Researcher: The target is a tetratricopeptide repeat protein: MPANEREGTLKSLAGEAEQLAEQHSDEADVLVWQGIILASYARERGGLGALGTAGDARDALEKAIEIDPQGLNGSAYVTLGALYDRAPGRPLGFGNSDTAERMFQRALEIRPDGIDVNYYYAAFLKEEGNKQAAREHALRAVNGTARDNRQASDEALRRDAEALHNQL

The starting binder is a nanobody: EVQLVESGGGLVKPGGSLRLSCAASGFTISNTPTAWFRQAPGKEREFVSKIRESGLTYYADSVKGRFTISRDNAKNSLYLQMNSLRAEDTAVYYCARKDNLGFTRTYIWGQGTLVTVSS

Folding the sequences together gives this model.
Amino acid sequence: MPANEREGTLKSLAGEAEQLAEQHSDEADVLVWQGIILASYARERGGLGALGTAGDARDALEKAIEIDPQGLNGSAYVTLGALYDRAPGRPLGFGNSDTAERMFQRALEIRPDGIDVNYYYAAFLKEEGNKQAAREHALRAVNGTARDNRQASDEALRRDAEALHNQL
Amino acid sequence: EVQLVESGGGLVKPGGSLRLSCAASGFTISNTPTAWFRQAPGKEREFVSKIRESGLTYYADSVKGRFTISRDNAKNSLYLQMNSLRAEDTAVYYCARKDNLGFTRTYIWGQGTLVTVSS
Repeated sequence: MPANEREGTLKSLAGEAEQLAEQHSDEADVLVWQGIILASYARERGGLGALGTAGDARDALEKAIEIDPQGLNGSAYVTLGALYDRAPGRPLGFGNSDTAERMFQRALEIRPDGIDVNYYYAAFLKEEGNKQAAREHALRAVNGTARDNRQASDEALRRDAEALHNQL
Repeated sequence: EVQLVESGGGLVKPGGSLRLSCAASGFTISNTPTAWFRQAPGKEREFVSKIRESGLTYYADSVKGRFTISRDNAKNSLYLQMNSLRAEDTAVYYCARKDNLGFTRTYIWGQGTLVTVSS
């Protein structure tokens, strides 16, 4: 799917997710999915416009983990980790590498062999200069088990983890 | 307008020491990770050391125990103390700030300062 079609599709999904979350504002799983969709949209959109969308994703995810600390079996924490890792730092954005690591560590406690958890943490560790730990987590992602309801996305992340591991 | 200005490079004999400084302006140095990278002639730029917002530090294996990164928030400055220098440490050293505009892992770079370790 071309990038401009992905962005348009994600924008539409983000709007639908926001409307659903307004109707179900006390349901943690709905807020986690809103946050995941908004984070994906921010990534595709890029630029200064993405900063507001990324902030909305963070807010939805943080509200969700207040309601249910499992955060949809750790998915909220993986997404929060990626947001804090990739957002600009203060005062422009909310990015913070210490917060990113805390989020990834919480996700690892919940799903230690998750493909997504280990891939995103490995990418973070590589950027931090921790090459040995990055290799270990990239390999754990390569050998991870795809989630039943996320097989296509998890297998794509497995391929990304293979590429990352080969670079390490 | 973000700027990073390195200083303190020079010629030093093997086993010697140098202290690099990086004056930061246009941002508060403790609000984002900052790092040192180096590039030897004919080689790719490589990671040397990083300090996080919290002050936690990380080092490449090749420099652990010999190099120390530090930060002075009051002077808005980053430092690299380099001890027990070896010929393979010869490189242009760059101060860098994690930037992340566009939600990609990017850095803003200083101009670099040359360190030559030679007899």

Where do they meet?

Modeller: The target's site includes a nonpolar patch around A50, L51 and A54, a loop spanning A87 to N96, and the acidic D85, D98, E101, E127 and E128. Numbering is sequential along each chain, with no antibody scheme. Every structure and outcome here is a computed prediction, not a laboratory measurement.

Researcher: Does F to M at position 103 make the binder stickier?

Modeller: Yes, it is predicted to be stickier, and becomes the parent sequence. This CDR3 residue still rests against target A50, A54, R86 and A87, but leaves L51 and P88. Flexible methionine may fit more comfortably than a rigid ring.

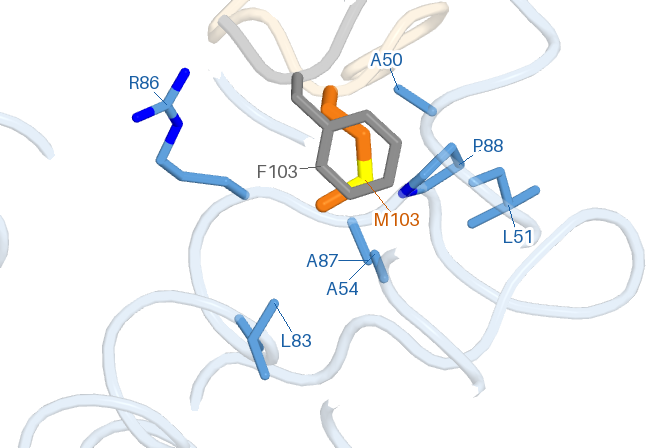
F to M at position 103 near target A50, A54 and R86, with the old side chain gray, the new orange and the target blue. Each close-up shows one of several predicted models, with close polar atoms joined by dashes; the discussion ignores those that don't recur across predictions.

Researcher: Is T to D at position 28, with N to S at position 100, likely to strengthen binding?

Modeller: No, it probably weakens it greatly, and no reliable pose emerges. In the parent sequence, T28 has no stable contact, while N100 hydrogen-bonds to the backbone of target D85, R86 and A87. Losing those bonds is a plausible cause, though neither replacement is isolated.

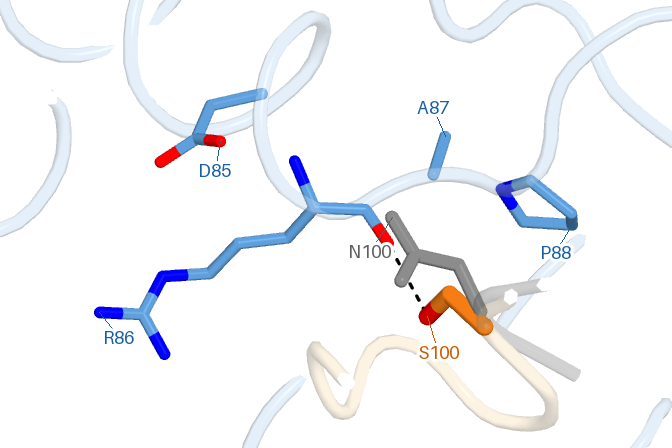
N to S at position 100 near target D85 to P88.

Researcher: After R to H at position 52 and M to Y at position 103, does the binder attach better?

Modeller: No, it is predicted to attach far less well, and cannot be placed with confidence. Binder R52, in CDR2, forms salt bridges with target D98, E101 and E128, which a shorter, mostly neutral histidine is unlikely to keep. Tyrosine may also fit methionine's patch poorly.

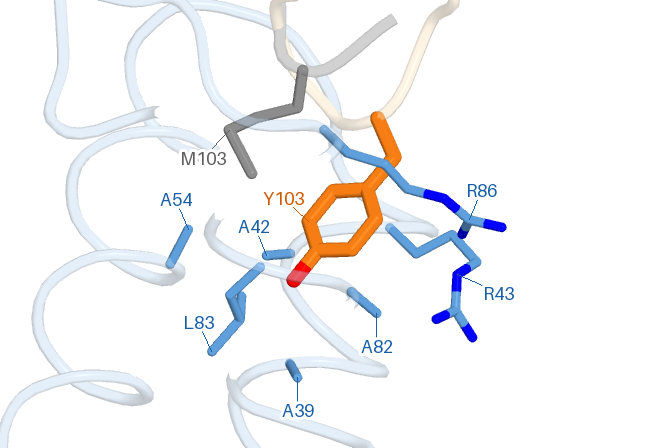
M to Y at position 103 near target A54, L83 and R86.

Researcher: What happens to binding with T to S at position 32?

Modeller: It likely stays put, so the parent sequence stands. This CDR1 threonine only grazes target G89 and R90, and serine makes no lasting contact, so there seems little to lose.

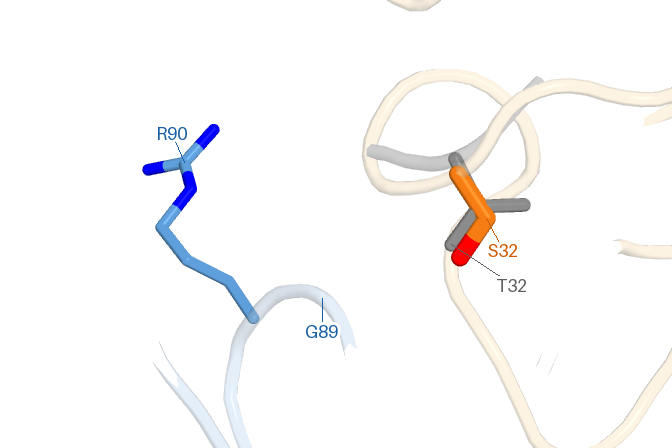
T to S at position 32 near target G89 and R90.

Researcher: Which way does binding move with E to Q at position 53 and Y to F at position 58?

Modeller: Downward, in the prediction. In CDR2, Q53 still touches target N96 but loses the packing and backbone hydrogen bond with S97. Binder F58 loses tyrosine's faint contact with target E101 and E128. These losses may outweigh removing a negative charge beside target D98.

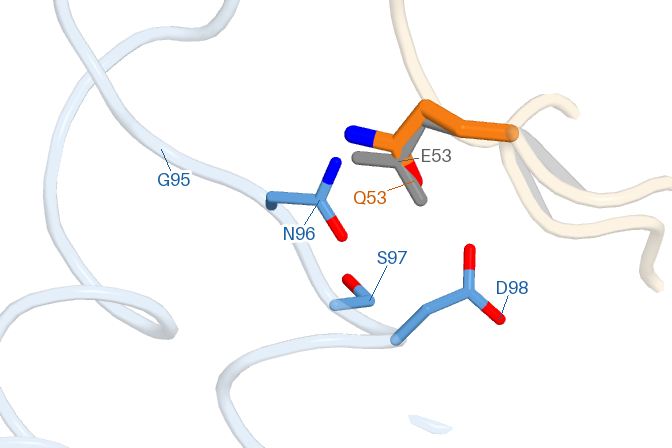
E to Q at position 53 near target N96, S97 and D98.

Researcher: Do P to T at position 33 and R to K at position 105 make the binder stickier?

Modeller: No, it is modelled as far less sticky. Yet binder T33 gains a hydrogen bond to target S97, and binder K105 keeps the salt bridge to target D85. The contacts do not explain the drop.

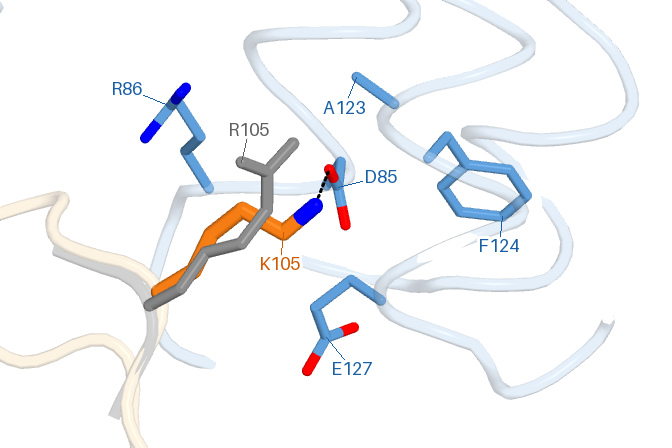
R to K at position 105 near target D85, R86 and E127.

Researcher: Is G to K at position 102, with M to F at position 103, likely to strengthen binding?

Modeller: No, it probably weakens it sharply. Glycine brushes target G47, whereas lysine finds no steady partner. Phenylalanine regains target L51 and P88, but is already the less favored residue here. Losing glycine's flexibility may add to the cost.

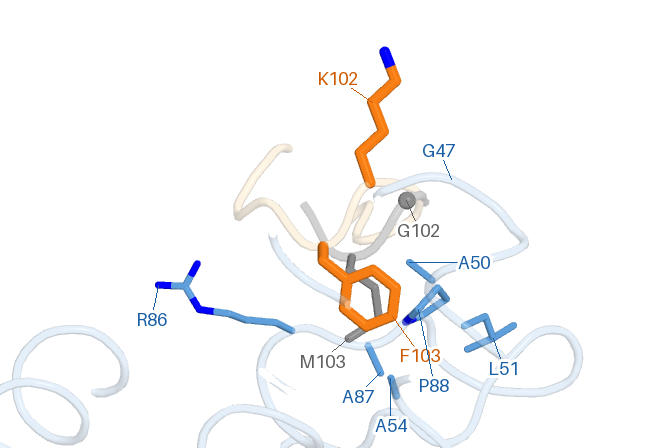
G to K at position 102 and M to F at position 103 near target G47, L51 and P88.

Researcher: After M to G at position 103, does the binder attach better?

Modeller: No, predicted attachment is far poorer. Packing against target A50, A54, R86 and A87 shrinks to a glancing touch on R86. This lone replacement suggests that the patch needs a side chain to cover it.

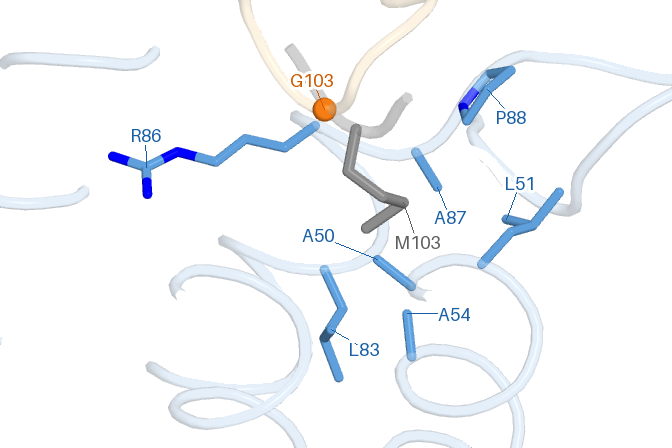
M to G at position 103 near target A50, A54, R86 and A87.

Researcher: What happens with N to S at position 100 and M to F at position 103?

Modeller: Binding likely falls steeply, despite a new salt bridge from binder R105 to target E127. Serine loses asparagine's hydrogen bonds to the target backbone, perhaps because it is too short. Phenylalanine makes its earlier contacts and may share the blame.

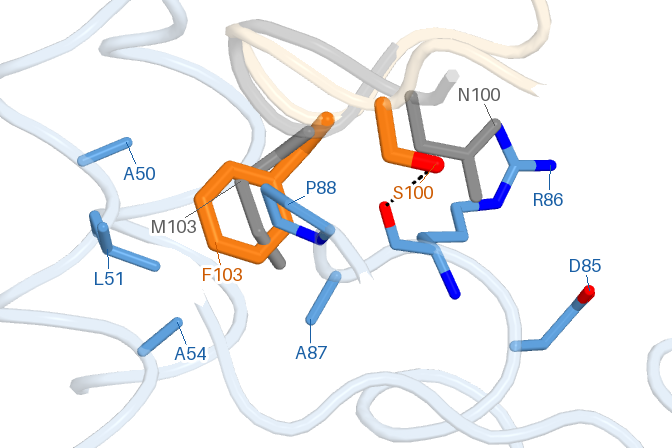
N to S at position 100 and M to F at position 103 near target A54 and D85 to P88.

Researcher: Which way does binding move with N to Y at position 31 and T to V at position 32?

Modeller: Upward, as predicted, and this candidate becomes the parent sequence. Binder Y31 keeps the packing against target R90 and adds a hydrogen bond, while binder V32 settles against target G89. Either or both may improve CDR1's fit to this loop.

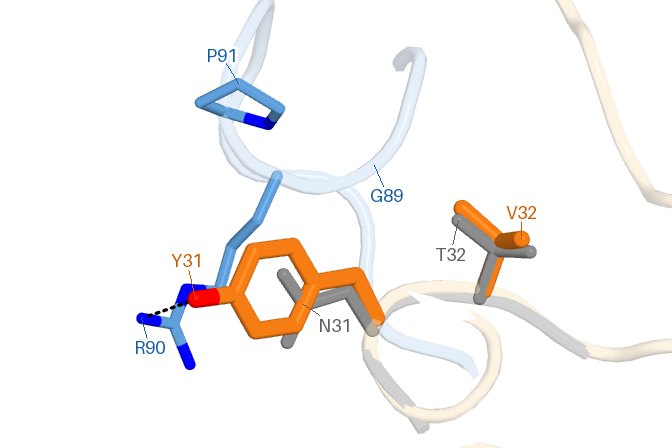
N to Y at position 31 and T to V at position 32 near target G89, R90 and P91.

Researcher: Do E to Y at position 53 and M to L at position 103 make the binder stickier?

Modeller: No, it is expected to be far less sticky, and its pose is uncertain. Tyrosine may disrupt glutamate's hydrogen bond to the target S97 backbone, and branched leucine may fit the nonpolar patch less well. Their effects cannot be separated.

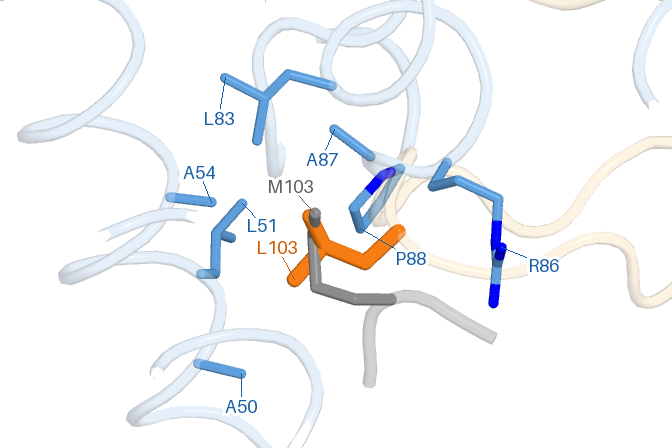
M to L at position 103, overlaid on the parent sequence's pose, near target A50, L51 and A54.

Researcher: Is Y to L at position 58 likely to strengthen binding?

Modeller: No, it is probably neutral, and the parent sequence stays. Leucine sits against target E128, which tyrosine only skims, while the backbone of binder M103 loses a hydrogen bond to target R86. The changes may cancel.

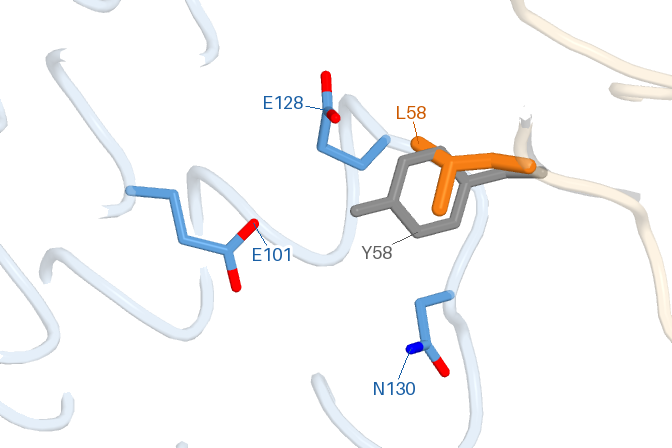
Y to L at position 58 near target E101, E128 and N130.

Researcher: With Y to L at position 58 plus Y to K at position 107, does the binder attach better?

Modeller: Yes, it is predicted to attach better, and both replacements enter the parent sequence. Leucine again meets target E128, and lysine turns a marginal contact with target E127 into a salt bridge. Binder K98 also trades its salt bridge to target D85 and hydrogen bond to S97 for a bond to the A87 backbone. Since leucine alone looks neutral, lysine probably supplies the gain.

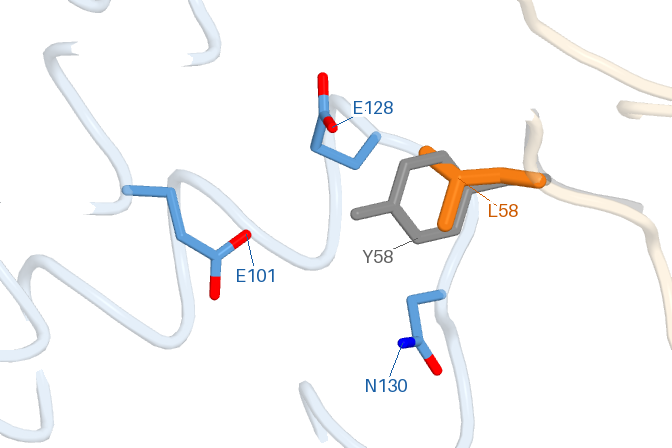
Y to L at position 58 in the paired candidate, near target E101, E128 and N130.

Researcher: What happens with Y to N at position 31 and R to S at position 52?

Modeller: Binding likely drops a long way. Asparagine still hydrogen-bonds to target R90, but serine offers only a hydrogen bond to target D98 in place of salt bridges to D98, E101 and E128. The lost charge is the likelier cause, though it is not isolated.

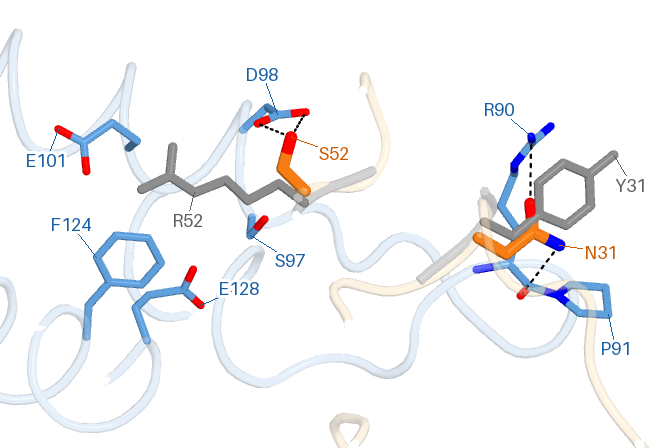
Y to N at position 31 and R to S at position 52 near target R90, D98, E101 and E128.

Researcher: Which way does binding move with K to H at position 98 and M to Y at position 103?

Modeller: Steeply downward, in the prediction. Histidine loses lysine's hydrogen bonds to the backbone of target D85 and A87. Tyrosine reaches target L83 but leaves A50, L51 and A87. Either could undermine CDR3's fit.

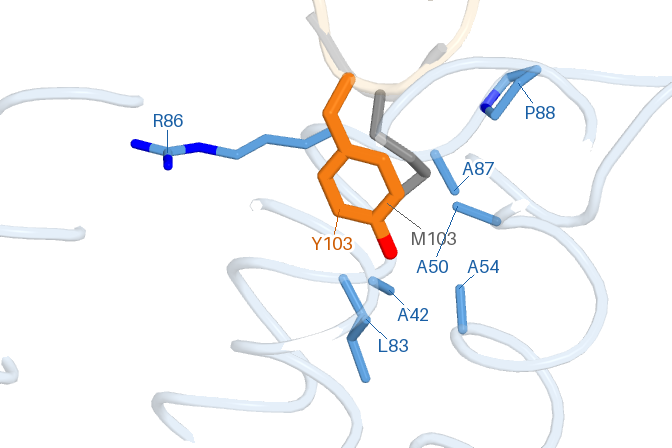
M to Y at position 103 near target A50, A54, L83 and R86.

Researcher: Do V to Y at position 32 and L to F at position 58 make the binder stickier?

Modeller: No, it is predicted to be much less sticky. Tyrosine adds contact with target P88 and a hydrogen bond to the G89 backbone, but phenylalanine hardly reaches target E128. Binder K98 and M103 also lose target A87 and A50, respectively, so the larger rings may unsettle the interface.

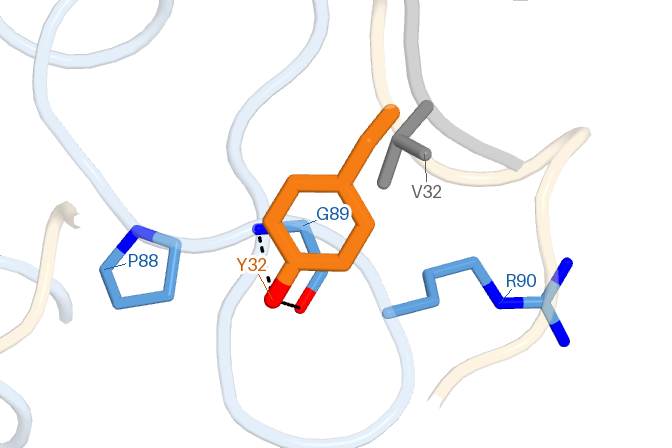
V to Y at position 32 near target P88, G89 and R90.

Researcher: Which candidate is best overall?

Modeller: The one carrying Y31, V32, L58, M103 and K107. Its modelled interface is confident, and it is predicted to bind far better than the start: EVQLVESGGGLVKPGGSLRLSCAASGFTISYVPTAWFRQAPGKEREFVSKIRESGLTLYADSVKGRFTISRDNAKNSLYLQMNSLRAEDTAVYYCARKDNLGMTRTKIWGQGTLVTVSS

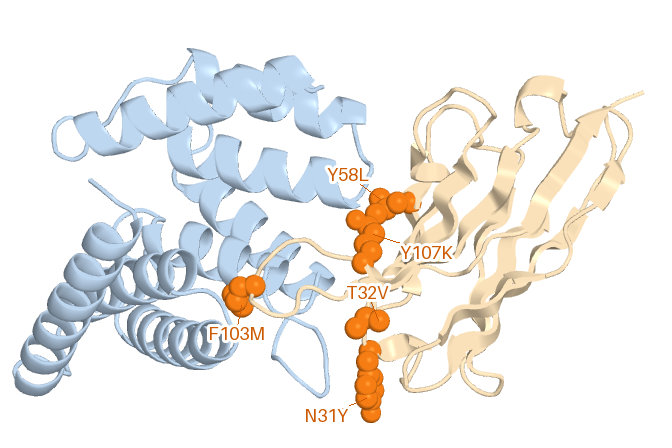
The final complex, with the target pale blue, the binder pale orange and side chains that differ from the start as orange spheres.

Researcher: What does this target want from a binder?

Modeller: The predictions favor positive side chains facing its acids: binder R52 against target D98, E101 and E128, and binder K107 against target E127. Binder K50 and R105 add salt bridges to target E128 and D85, respectively. They also favor polar groups that reach the target backbone, as binder E53, K98 and N100 do, although that evidence comes from paired replacements.

For packing, they favor flexible, nonpolar methionine at binder position 103, and the binder pair Y31 and V32 against target R90 and G89. Binder position 58 accepts leucine or tyrosine.

In the binder, they argue against glycine or phenylalanine at 103 and, less directly, against shortening R52, K98 or N100, or adding rings at 32 and 58 together. Extra contacts alone do not guarantee better predicted binding.